Side-chain replacements in a minibinder directed at DNA endonuclease VII

The target was DNA endonuclease VII from Caudoviricetes, or possibly one domain of it: MPRKLARSQIRPVALRLYAAQGSVCALCGKAIDLTEKGSIVLDHDHVTGLVRGALHRSCNAAEGKVANAAGRWGAKSMAYDAIIPWLENLLAYLRQPPTDYIYPTHVTPEEARVLRNAKERKARATRKARQVVRRSHDNLG

The starting design was a helical minibinder of 70 residues: GPPRPGTPEGLRAERRRFAARIEEVLVEGLKDVPDEDLEEFLRLATNPEFAAILRRAVERIRRERAARAR

Backbone model:
Amino acid sequence: MPRKLARSQIRPVALRLYAAQGSVCALCGKAIDLTEKGSIVLDHDHVTGLVRGALHRSCNAAEGKVANAAGRWGAKSMAYDAIIPWLENLLAYLRQPPTDYIYPTHVTPEEARVLRNAKERKARATRKARQVVRRSHDNLG
Amino acid sequence: GPPRPGTPEGLRAERRRFAARIEEVLVEGLKDVPDEDLEEFLRLATNPEFAAILRRAVERIRRERAARAR
Repeated sequence: MPRKLARSQIRPVALRLYAAQGSVCALCGKAIDLTEKGSIVLDHDHVTGLVRGALHRSCNAAEGKVANAAGRWGAKSMAYDAIIPWLENLLAYLRQPPTDYIYPTHVTPEEARVLRNAKERKARATRKARQVVRRSHDNLG
Repeated sequence: GPPRPGTPEGLRAERRRFAARIEEVLVEGLKDVPDEDLEEFLRLATNPEFAAILRRAVERIRRERAARAR
């Protein structure tokens, strides 16, 4: 039977779950600096109220932002049964190899080099043209 | 004198100071947790370094409880 926690139990339960998690945040897998005030958060499912695990404060916030964006803009539903499949597809999508196409406005390293060389040639030509004009002006005096 | 930062001795000293700070956090965070739940915490701790810190914290809590009961 699930047991509703007293408010005073939030921190001890967060520490208990942290210990059980191998002393890492359940999302990023890295240790939480417990000496920093507010660094560890007891996370829960907002639909059921059930506690899920111990997270960094930042990872808890990041999960909320990711879920919100995925729901509002991606799946067009804030239900977890819509959000989770969309996120699973996102991860698979990001892992797949990209195409051989390069987007037209992207500047490749080679294109950046060509642009710099063209700028240098133009700057040299401009300085040379100014020298020619200056010498012509000096000779009219 | 104190070990210089960045040396092996300095790094060990920093780790000990950090562990002592974690122990204090655990003592404060668990001071009102019943003994049966403290035993559960000890059983669930899978990281050995953290488990050692947790064990010291629980021992301190128990000593303080025993002193108050006398």

The site comprised target R11, P12, L15, R16, Y18, A19 and A20 in helical segments, and G22, S23, D33, L34 and T35 in loops. It offered a largely nonpolar surface along with several charged and hydroxyl-bearing side chains. All structures and binding outcomes described here were computed, and none was measured. Each design was compared with its parent, the best design up to that point.

The first design was E40R/F50L. Binder E40, in helix 2, formed a salt bridge with target R16, while F50, in helix 3, lay against target Y18, A19, S23 and L34. Introducing the pair was predicted to lower binding. The variant could not be placed reliably on the target. Arginine may have been repelled by R16, and leucine may have covered less of the patch beneath F50, but the two effects could not be separated.

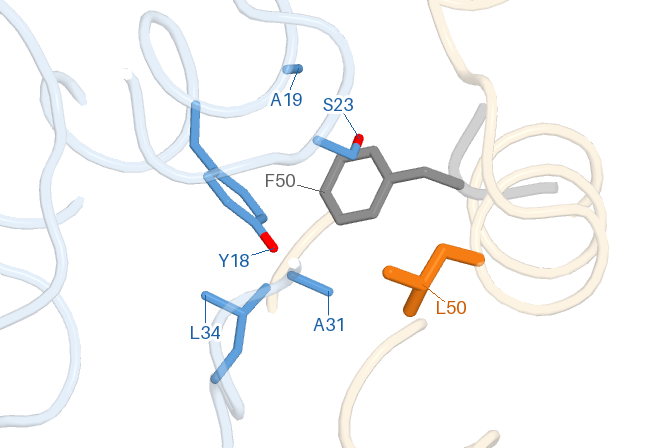
F50L beside target Y18, A19, S23 and L34, with the old side chain in gray, the new one in orange and target residues in blue. The close-ups each come from a single predicted structure, whose polar contacts are dashed; only those that persist from model to model count as bonds in the text.

In R21Y/E40Y, tyrosine replaced both R21 of binder helix 1, which hydrogen-bonded to target T35, and E40, the partner of target R16. This binder was predicted to bind much more weakly than the parent, and its position was uncertain. Exchanging two flexible, charged side chains for rings probably cost polar interactions in both regions.

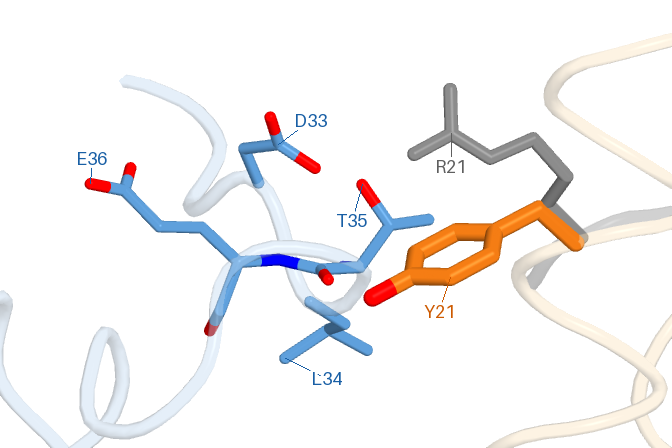
R21Y overlaid on the parent's pose, near target D33, L34, T35 and E36.

F41R/F50L altered binder F41, which rested on target P12 and R16 from helix 2, together with F50 on its patch around target Y18 and A19. Set against the parent, its computed binding was far inferior. No dependable arrangement of the complex emerged. Besides losing two aromatic rings, the binder would have brought a positive charge into a nonpolar contact beside R16.

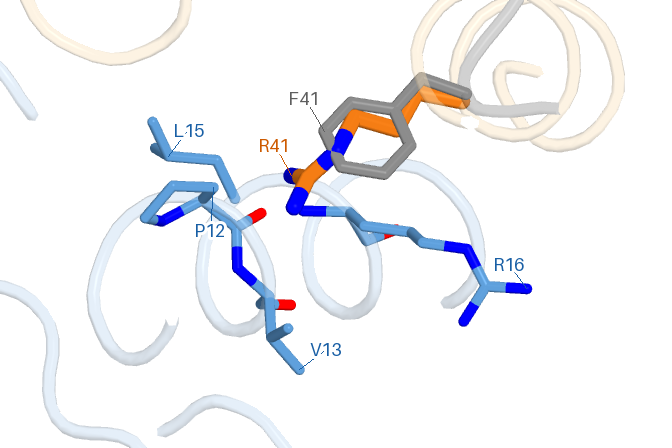
F41R overlaid on the parent's pose, near target P12, V13, L15 and R16.

V33S changed a binder loop residue that touched target P12. With serine installed, the design was predicted to be an inferior binder, and it had no well-defined place on the target. The loss could be assigned to this one position. Valine presumably suited the hydrocarbon ring of proline better than a smaller, polar side chain did.

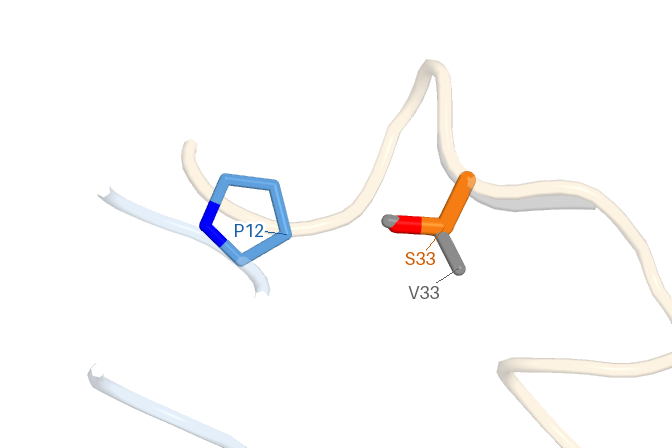
V33S next to target P12.

G29E/P34D placed acidic residues at binder G29, which only grazed target R11, P12 and L15 from helix 1, and at loop residue P34, which had no consistent target contact. Following these replacements, the complex was predicted to be less stable, and its geometry was unresolved. Glutamate might have paired with R11, but it may have been too large for the space. Removing the proline could also have loosened the loop.

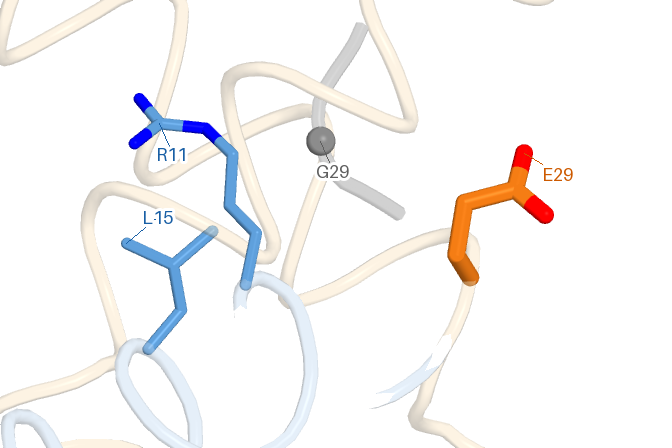
G29E overlaid on the parent's pose, near target R11 and L15.

L26M/F50L changed binder L26, which leaned on target L15 from helix 1, and F50, the ring against target Y18, A19, S23 and L34. In silico, affinity declined sharply relative to the parent. The model offered no trustworthy binding mode. Both new residues were hydrophobic, which suggested that shape mattered as well as nonpolar character at one or both positions.

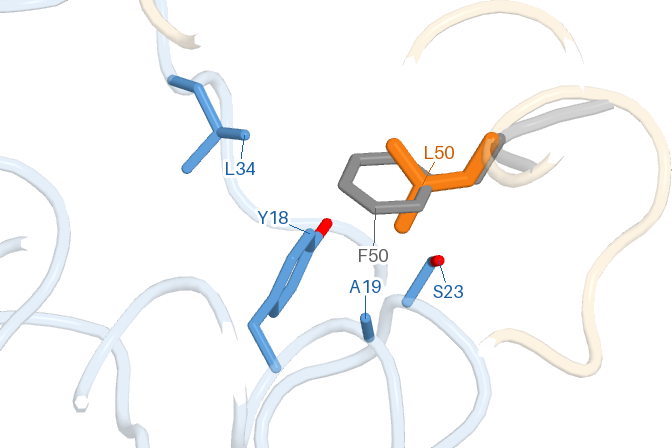
F50L overlaid on the parent's pose, among target Y18, A19, S23 and L34.

F50Y added only a hydroxyl to the binder ring that covered target Y18, A19, S23 and L34. Introducing it was predicted to lower binding, and the placement of the binder became doubtful. An aromatic ring was therefore not sufficient. The patch may have lacked room for the hydroxyl, or a partner to compensate for its burial.

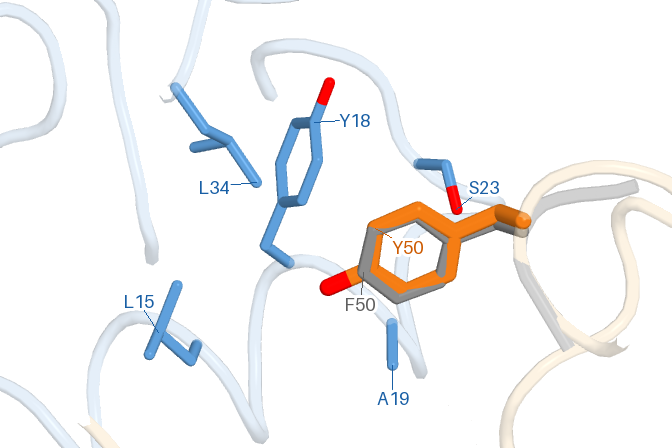
F50Y among target L15, Y18, A19, S23 and L34.

G29S added a small polar side chain where the binder glycine had just brushed target R11, P12 and L15. This binder was predicted to bind more strongly than the parent. S29 lay against R11 and hydrogen-bonded to it. Elsewhere, binder V25 lost contact with target T35, N47 with G22, and F50 with L34. The new bond apparently outweighed these losses, perhaps because serine reached R11 without crowding it. This design became the parent.

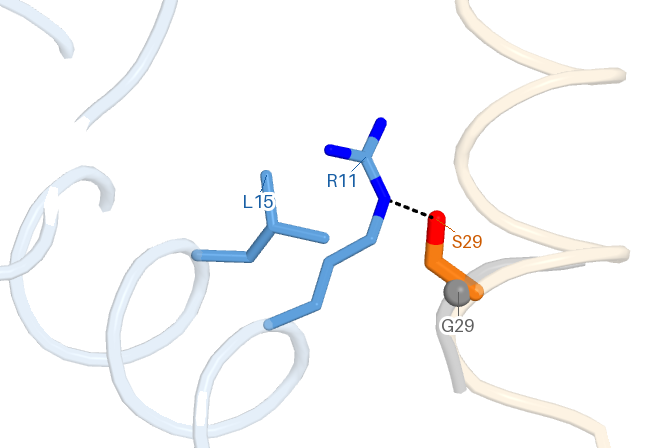
G29S beside target R11 and L15.

F18H replaced the phenylalanine of binder helix 1 that lay against target D33. Its computed binding was essentially indistinguishable from the parent's. H18 touched target T35 instead, while binder I22 lost its contacts with target L34 and T35. Histidine offered a possible hydrogen-bond donor near D33, but no such bond appeared. The replacement was not retained.

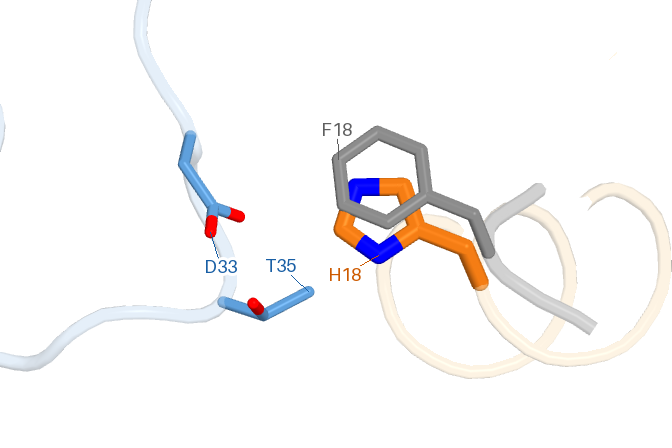
F18H near target D33 and T35.

I22S/V25Q changed two residues of binder helix 1: I22, which contacted target L34 and T35, and V25, which contacted L34. With both installed, the design was predicted to be a far inferior binder, and it could not be docked with any certainty. Removing both branched side chains probably left L34 without adequate nonpolar cover.

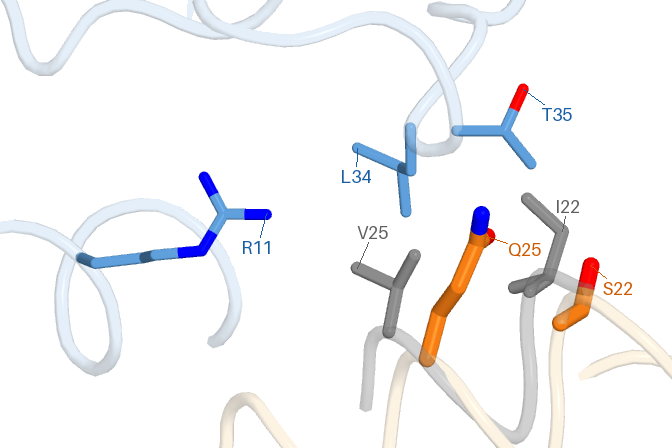
I22S and V25Q overlaid on the parent's pose, near target R11, L34 and T35.

A45W/N47H enlarged two binder loop residues, A45 at the fringe of target A19 and N47 against target S23. Following these replacements, the modelled complex was much less stable and had no clear orientation. The rings may have been too bulky for this close approach to the target, or may have distorted the binder loop.

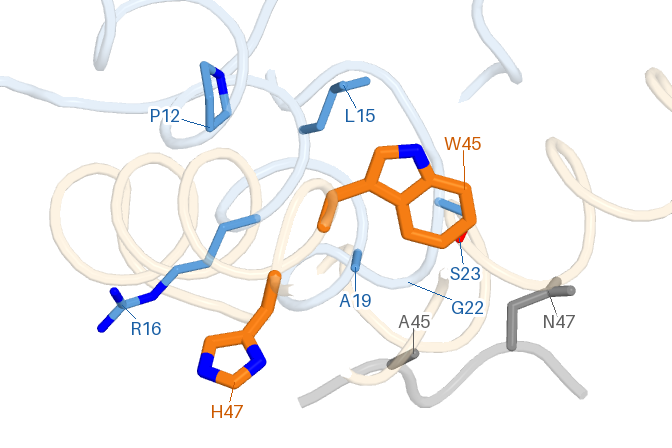
A45W and N47H overlaid on the parent's pose, near target R16, A19, G22 and S23.

F18H/I22T changed binder F18, against target D33, along with I22, against target L34 and T35. In silico, affinity improved over the parent. H18 now hydrogen-bonded to D33 and touched both D33 and T35, while T22 kept the contact with L34. Because F18H alone had made little difference, the gain depended on I22T, although threonine was never tested without histidine. Its smaller branched side chain may have let H18 settle against D33 while still offering L34 a methyl group. Both replacements were carried forward.

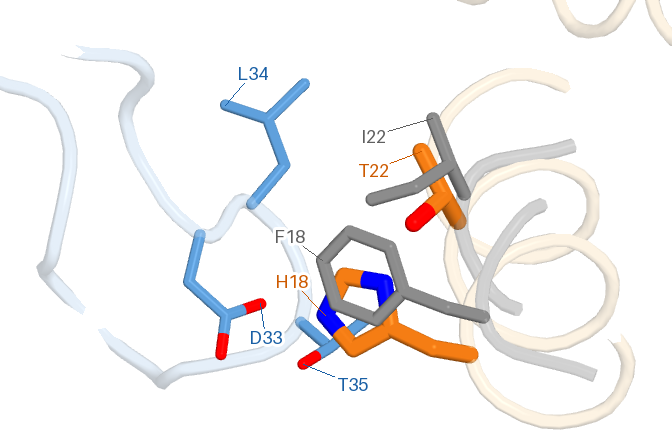
F18H and I22T beside target D33, L34 and T35.

E40A/A45F altered binder E40, by then only in marginal contact with target R16, and A45, which skirted target A19. Introducing the pair was predicted to lower binding greatly. No credible bound arrangement was obtained. The slight original contacts did not explain so large a loss. E40 may still have attracted R16 from a distance, or phenylalanine, like tryptophan, may have been too large at position 45.

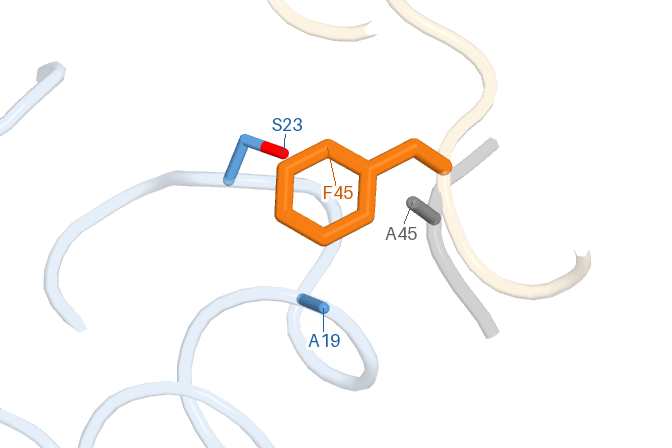
A45F near target A19 and S23.

R21F/V25T replaced binder R21, which lay along target T35, and V25, which met target L34. This binder was predicted to bind more weakly than the parent. F21 and T25 kept the same partners, but binder H18 lost its contact with T35. The new ring may have disturbed H18, or threonine may have been too polar a partner for L34 at this position.

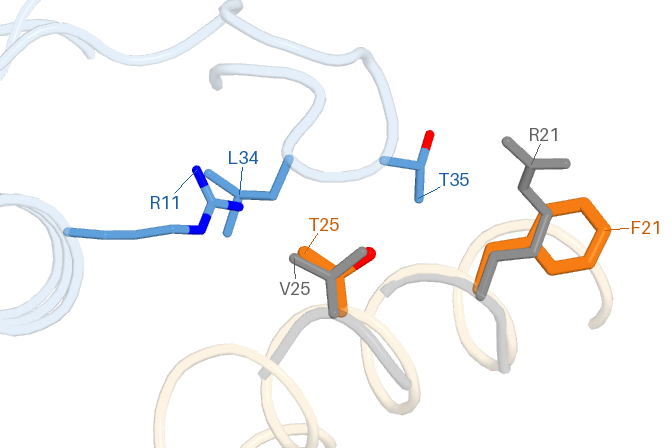
R21F and V25T with target R11, L34 and T35.

F41I substituted a branched aliphatic residue for the binder ring that, in the current parent, touched target L15, R16 and A19. Set against that parent, its computed binding was superior. I41 contacted only R16, while binder L30 gained a contact with L15. The smaller side chain may have allowed neighboring residues to fit more closely while keeping the position nonpolar. This design became the parent.

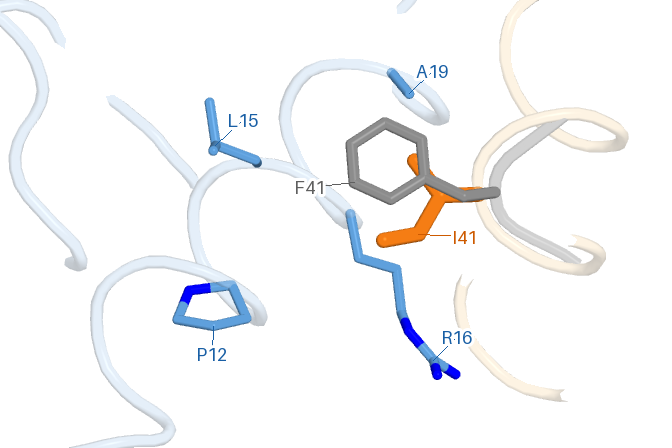
F41I among target P12, L15, R16 and A19.

I41E/F50Q put polar residues at binder I41, against target R16, and F50, which again spanned target Y18, A19, S23 and L34. With these installed, the design was predicted to be a far inferior binder, and its location on the target was indeterminate. Any attraction between glutamate and R16 was apparently too little to offset the loss of nonpolar surface.

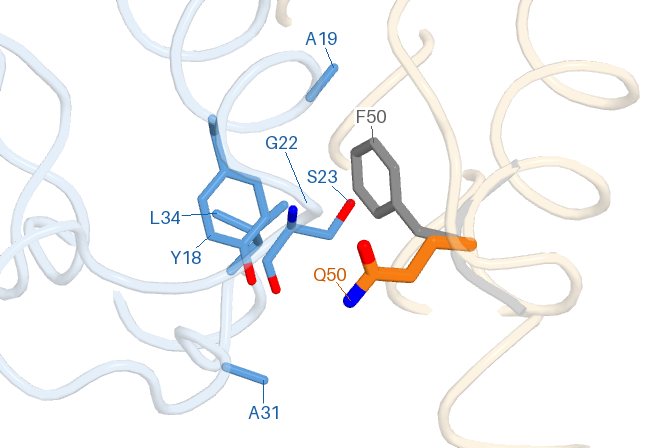
F50Q overlaid on the parent's pose, near target Y18, A19, S23 and L34.

The best design overall carried F18H/I22T/G29S/F41I. It was predicted to bind far better than the starting design, and its interface was modelled with confidence. Its sequence was: GPPRPGTPEGLRAERRRHAARTEEVLVESLKDVPDEDLEEILRLATNPEFAAILRRAVERIRRERAARAR

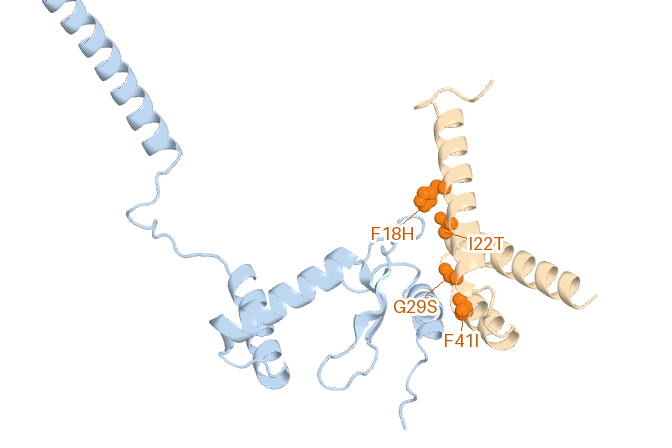
The whole final complex, with the target in pale blue, the binder in pale orange and the side chains that differ from the start as orange spheres.

Taken together, the predictions favored a closely fitted nonpolar core. Binder L26, L30 and V33 covered target P12 and L15, and V25 met target L34. Binder L44 lay over target R16, A19 and A20, and isoleucine was preferred to phenylalanine at position 41. Phenylalanine remained the choice at position 50, against target Y18, A19, S23 and L34, where every design that replaced it fared worse, although only tyrosine was tested alone.

Around this core, the predictions favored compact polar residues with specific partners: serine at binder position 29 for target R11, and histidine at 18 for target D33, accompanied by threonine at 22. They also supported keeping binder R21 beside target T35, E40 beside R16 and N47 beside S23. They argued against serine at binder position 33 and, on the less direct evidence of paired replacements, against positive charge facing R16, polar residues at 25, charged residues at 41 and large rings at 45.